User: The target is an LRRCT domain-containing protein from Araneoidea.

Target sequence: MFPLEMRELLVLNLTHNEITLVRQGAFSKLKRLTTLDLSHNQIEYLNFFTTAPSLEILDLSWNRLKDIDSNLFIQLTSLRQLMLASNDISELKEANWKTSPPSLRFIDLSENPIHCDCNLRWLNGTFHVSTVIQGTCATPEDYEDSAIRKASRMLIQRCDEDGNIGTRKKSSYTSPISLL

Starting minibinder: MTELTDLNVTLSAERLDPDRERLSAEKPPDINVRIRLEGEPEPRPLDDGVEIAAGERYALFIHRA

Backbone model:
Amino acid sequence: MFPLEMRELLVLNLTHNEITLVRQGAFSKLKRLTTLDLSHNQIEYLNFFTTAPSLEILDLSWNRLKDIDSNLFIQLTSLRQLMLASNDISELKEANWKTSPPSLRFIDLSENPIHCDCNLRWLNGTFHVSTVIQGTCATPEDYEDSAIRKASRMLIQRCDEDGNIGTRKKSSYTSPISLL
Amino acid sequence: MTELTDLNVTLSAERLDPDRERLSAEKPPDINVRIRLEGEPEPRPLDDGVEIAAGERYALFIHRA
Repeated sequence: MFPLEMRELLVLNLTHNEITLVRQGAFSKLKRLTTLDLSHNQIEYLNFFTTAPSLEILDLSWNRLKDIDSNLFIQLTSLRQLMLASNDISELKEANWKTSPPSLRFIDLSENPIHCDCNLRWLNGTFHVSTVIQGTCATPEDYEDSAIRKASRMLIQRCDEDGNIGTRKKSSYTSPISLL
Repeated sequence: MTELTDLNVTLSAERLDPDRERLSAEKPPDINVRIRLEGEPEPRPLDDGVEIAAGERYALFIHRA
């Protein structure tokens, strides 16, 4: 009996399995894996990837994710499509996303409770203009239903140096010296 | 791929000779494992095992029944 590596596995479909736990390194021996479908499970954490240089399509839609791991993109260098629709993602933290794979062309964040505040300013400049990003803001109310990429552009113009919406800019321009 | 998730599925590939492999799965009775070989239109069960040519590419479909 030989040690097992399923080297020629191209597609692994694990949808609808009530999976809550994926062990670290679970897919590391699948050298030719191009498509991994983990959609419609109960996954809360993305800390199980190691090197997966061939993976092109990752579907994590319909899970319980609140964020991604900052190491995901470093380990998935061939990733073209990332589906994260229908999760519990509210904050898109720059540290977790700034190293996006060079091959990434499509990100689906639809049906997530995305909060679009000044901490989202980084997004518009981080992804290549041709990368499609689906998803809308759920909060704050001023940005409800705005596309998250559009909201990011608007926030660049509306946020001050302290990360606040500049609706009260006039009060910050009135210095004590000018009152003399 | 053993113990990769909380599904309790163990996948095995055994080299029969330089040109052939046998793929099999150990699984709970409420888990279905199917395989689709490249060029075949539909998945088929991976019950007691499937013999394939060495290097033949495939997809696996694993789901709770």

Model: Every structure and binding outcome here is computed, not measured.

User: Binder Y58 rests on target M6, E8 and L9, L4 grazes the target, and D6 has no steady contact. Would L4E+D6I+Y58F be a gain or a loss for binding?

Model: A predicted loss. E4 reaches target M1 and I6 brushes L14. F58 keeps its packing but loses a backbone hydrogen bond with target E8, which may contribute.

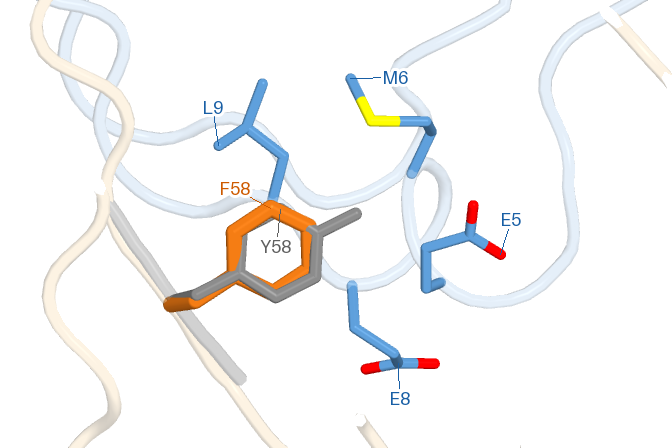
Y58F beside target M6, E8 and L9, with the old side chain gray, the new orange and the target blue. The close-ups each come from a single predicted structure, whose polar contacts are dashed; the text counts only contacts that most of the models share.

User: Binder L11 touches target M6, while H63 skims T15 and N17. Is binding gained or reduced with L4E+L11F+H63N?

Model: Gained, in the prediction, so this becomes the working design. F11 meets target F2 and M6, N63 hydrogen-bonds to target N13 and T15, and E4 sits free. Binder R64 adds a backbone bond with H16. Both aromatic packing and polar pairing plausibly help.

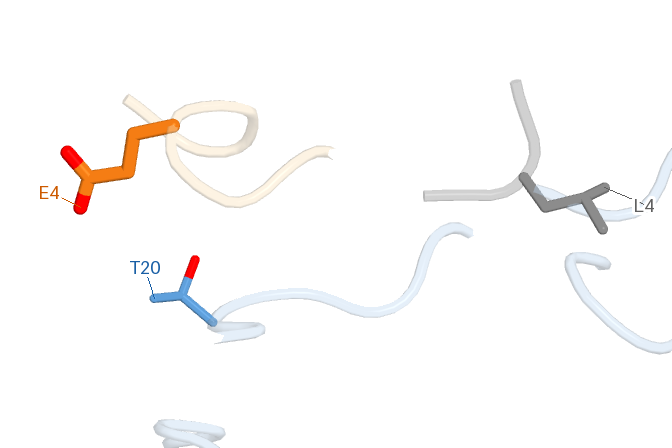
L4E near target T20, with the old binder overlaid on the new pose.

User: Binder F11 lies against target F2 and M6, and E56 grazes E8. Does F11Y+E56D reduce affinity?

Model: Yes, predicted affinity falls. Y11 adds target L4 and D56 still grazes E8, but binder T5 leaves I19. A hydroxyl may suit this greasy patch poorly.

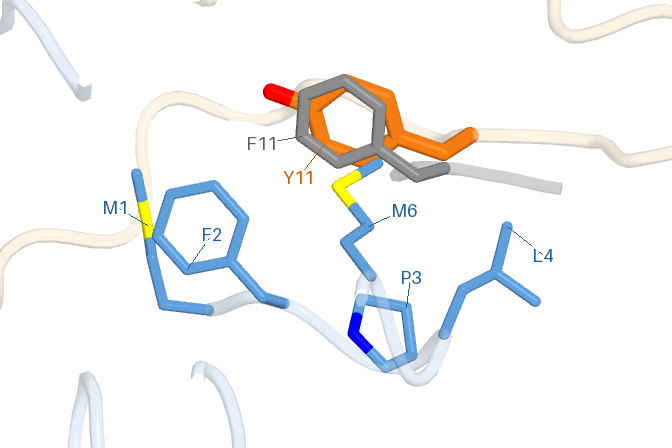
F11Y among target F2, L4 and M6.

User: Binder R57, I62 and R64 contact target L10, L14 and E18, respectively. Does R57F+I62H+R64H make a better or a worse binder?

Model: A far worse one, by prediction. No reliable bound arrangement emerges, perhaps because hydrophobic packing and a salt bridge are removed together.

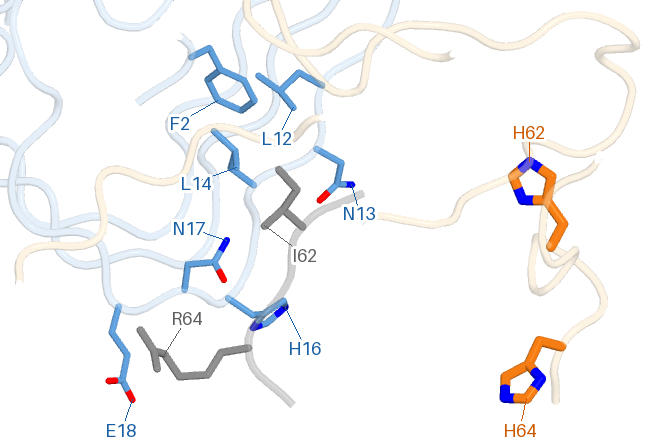
R64H and I62H overlaid on the earlier pose, near target L14, N17 and E18.

User: Binder L23 touches target M6, and R57 sits near the positive target R32. Does L23F+R57M improve recognition?

Model: No, modelled recognition is about the same, and the working design stays. M57 lies against target E8, L10 and R32, while F23 loses M6. Relieved repulsion might offset lost packing.

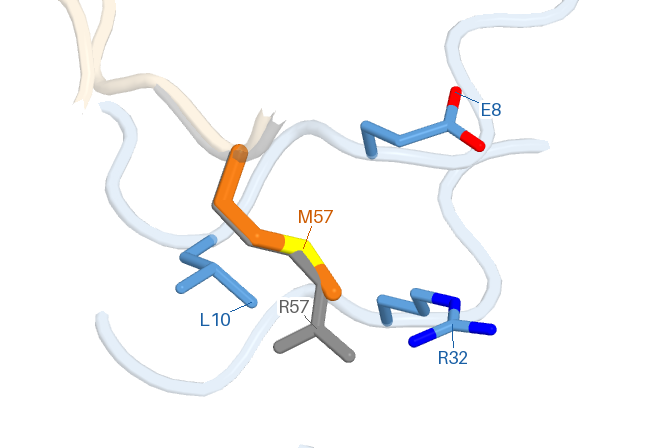
R57M beside target E8, L10 and R32.

User: Binder L60 contacts target M6 and L9, and N63 bonds to N13 and T15. Label L60I+N63Y as gain, loss or neutral.

Model: A large predicted loss. I60 trades target M6 for L12, Y63 only brushes T15 and N17, and binder R64 loses backbone bonds. The bulky ring probably disrupts the polar network.

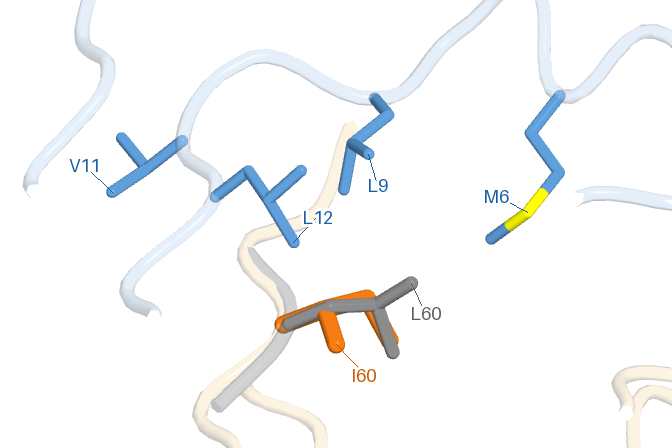
L60I near target M6, L9 and L12.

User: Binder R64 bonds with target H16, N17 and E18. Would L60I+R64F be a gain or a loss?

Model: A large computed loss. I60 keeps its contacts and adds target L12, but F64 gives up the salt bridge and the H16 bond, and binder Y58 and N63 lose bonds too. That suggests the missing arginine matters.

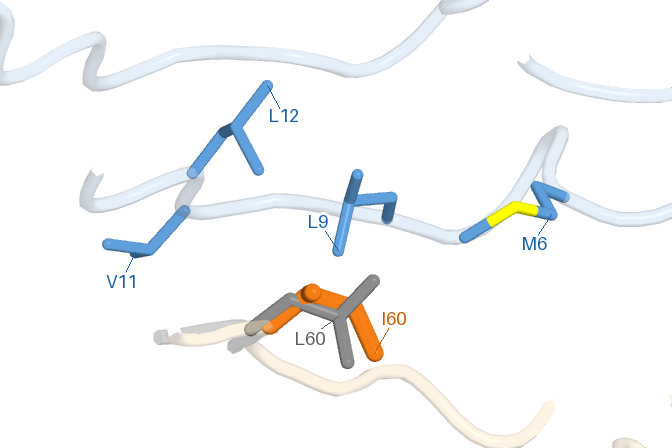
L60I beside target M6, L9, V11 and L12.

User: Binder R57 touches target L10, while L60 and I62 pair with the backbone at target V11 and N13. Is binding gained or reduced with R57P+L60F+I62T?

Model: Sharply reduced, as modelled, with no dependable complex. Proline could distort the approach to the pairing strand, and the other mutations could spoil its hydrophobic fit.

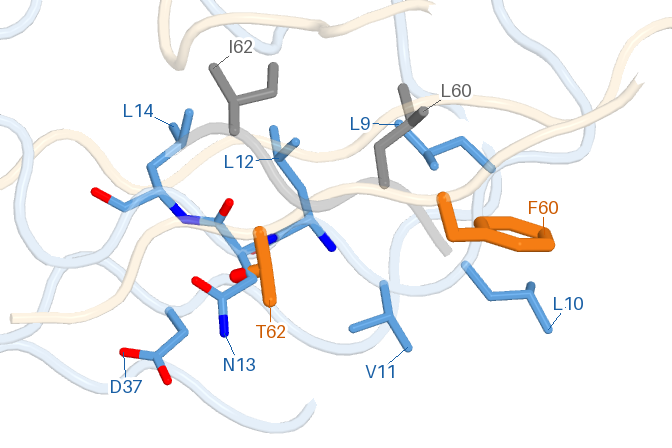
L60F and I62T overlaid on the earlier pose, near target L9, L12 and L14.

User: Binder D6 grazes target R23, and R64 pairs with E18. Does D6P+R64E reduce affinity?

Model: Yes, expected affinity drops greatly. The binder shifts, P6 has no steady partner, and E64 sits near target E18, where repulsion likely replaces attraction.

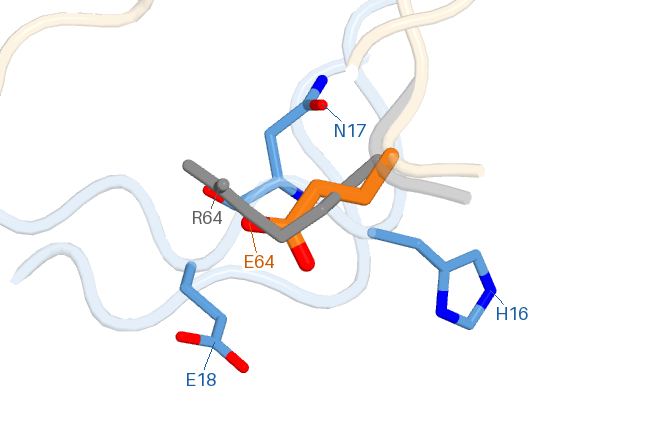
R64E beside target H16, N17 and E18.

User: Binder T2 has no steady contact, G55 skims target E8, and L60 meets M6 and L9. Does T2V+G55L+L60M make a better or a worse binder?

Model: Far worse, in the prediction. Losing a flexible loop glycine may matter, but there are no trustworthy contacts to interpret.

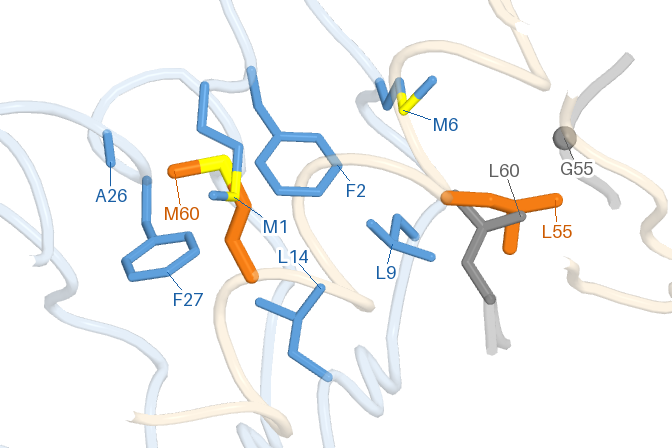
L60M and G55L overlaid on the earlier pose, with target F2, M6 and L9.

User: Binder M1 sits free, G55 borders target E8, and A59 touches V11. Does M1K+G55H+A59V improve recognition?

Model: No, predicted recognition worsens greatly, and the binder finds no convincing placement. Larger residues at 55 and 59 might crowd the loop and strand.

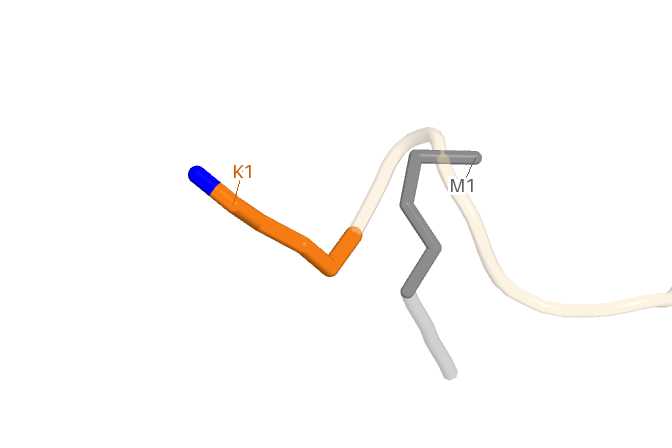
M1K overlaid on the earlier pose, with no target residue close enough to draw.

User: Binder Y58 rests on target E8 and L9, and N63 bonds to N13 and T15. Label Y58F+N63T as gain, loss or neutral.

Model: A large modelled loss. F58 keeps its backbone bonds and adds target M6, while T63 merely grazes T15, H16 and N17. Threonine probably cannot reach asparagine's hydrogen-bond partners.

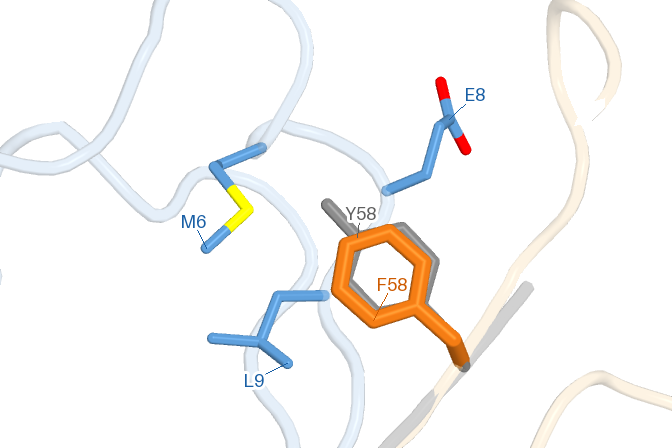
Y58F against target M6, E8 and L9.

User: Binder D6, Y58 and R64 lie by target R23, L9 and E18, respectively. Would D6Y+Y58H+R64Q be a gain or a loss?

Model: A predicted loss. Y6 sits free and H58 preserves its contacts. Q64 keeps the bonds made by its backbone but lacks the salt bridge to target E18, a likely cost.

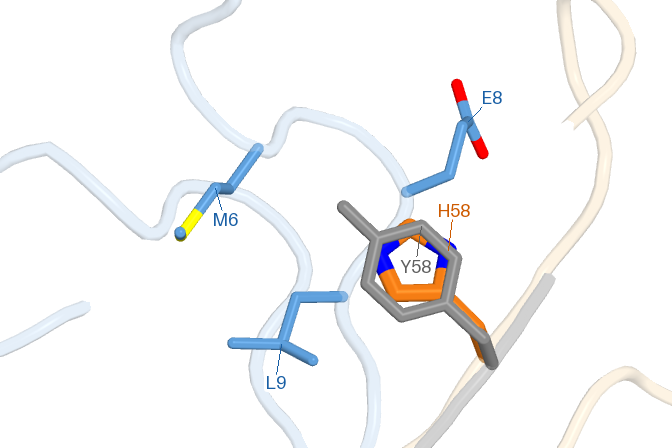
Y58H beside target M6, E8 and L9.

User: Binder S12 and I31 brush target L4 and N17, and Y58 pairs with E8 and L10. Is binding gained or reduced with S12A+I31S+Y58F?

Model: Reduced, by prediction. A12 and S31 lose those light touches, F58 holds its contacts, and binder R64 drops a bond to target N17. The effect may be indirect.

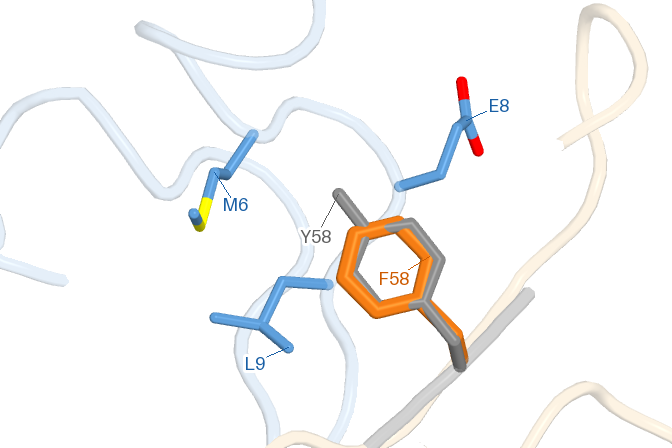
Y58F near target M6, E8 and L9.

User: Binder F11 meets target F2 and M6, G55 skims E8, and A59 touches V11. Does F11Y+G55E+A59F reduce affinity?

Model: Yes, computed affinity falls steeply. Y11 loses target F2, E55 brings negative charge near target E8, and F59 remains on V11. Lost packing, repulsion or crowding could each contribute.

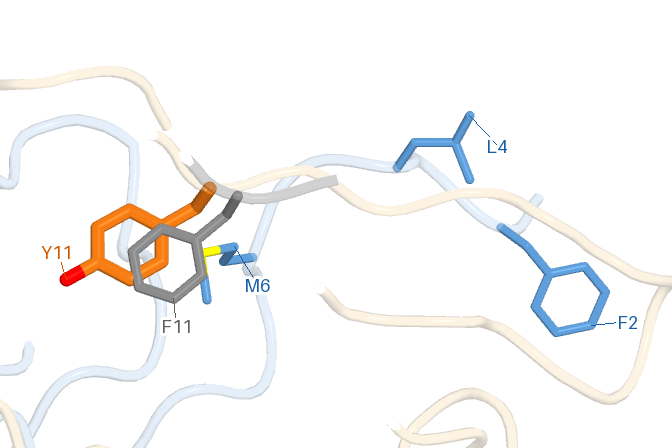
F11Y near target F2, L4 and M6.

User: Binder N8 has no steady contact, and S12 grazes target L4. Does N8G+S12T make a better or a worse binder?

Model: A better one, as predicted, and the new working design. Neither new residue touches the target steadily, so their contacts do not explain the gain.

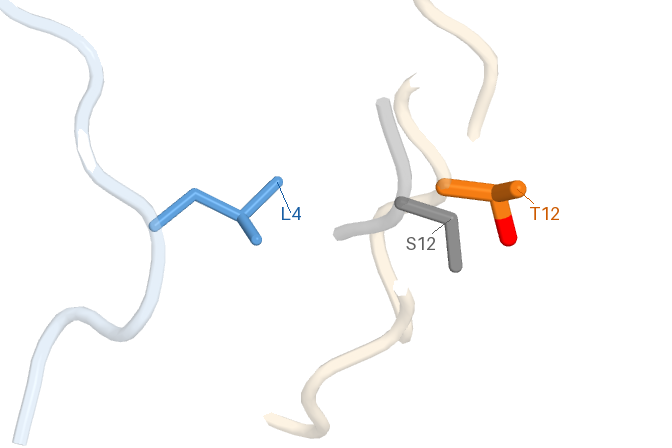
S12T near target L4.

User: Binder D6 now forms a salt bridge with target R23, and Y58 still rests on E8 and L9. Does D6I+Y58F improve recognition?

Model: No, predicted recognition is essentially unaffected, so neither mutation is kept. I6 loses the bridge and brushes target L14, while F58 adds M6, possibly compensating.

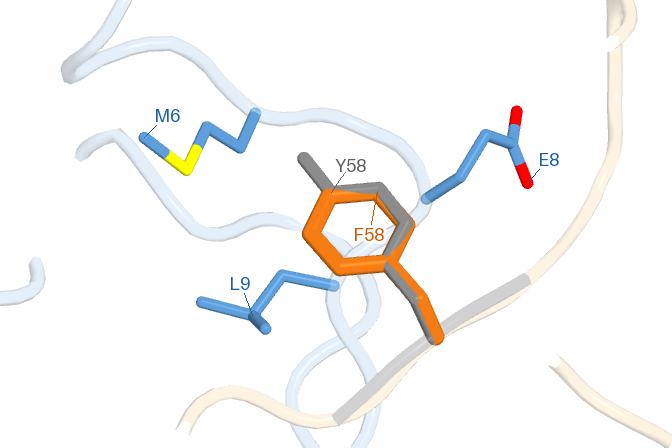
Y58F alongside target M6, E8 and L9.

User: Which design is best overall, and what does this target want?

Model: The best predicted design carries L4E+N8G+L11F+S12T+H63N: MTEETDLGVTFTAERLDPDRERLSAEKPPDINVRIRLEGEPEPRPLDDGVEIAAGERYALFINRA

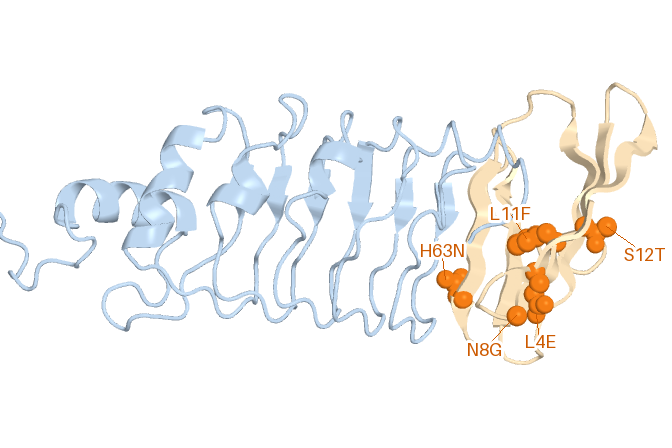
The final complex, with the target pale blue, the binder pale orange and mutated side chains as orange spheres.

The predictions favor a binder strand, positions 58 to 64, whose backbone pairs along target E8 to N17. They favor hydrophobic side chains against target F2, M6, L9 and L14, supplied by binder F11, L23, L60 and I62, with an aromatic ring at 58. At the strand's end, they favor the amide of N63 for target N13 and T15, and the positive R64 for target E18. Binder G8 and T12 help as a pair, for unclear reasons.

They disfavor replacing binder L60, I62, N63 or R64, enlarging G55 or A59, and putting tyrosine at 11. Those mutations always come with others, so each warning is an inference, most often repeated for R64.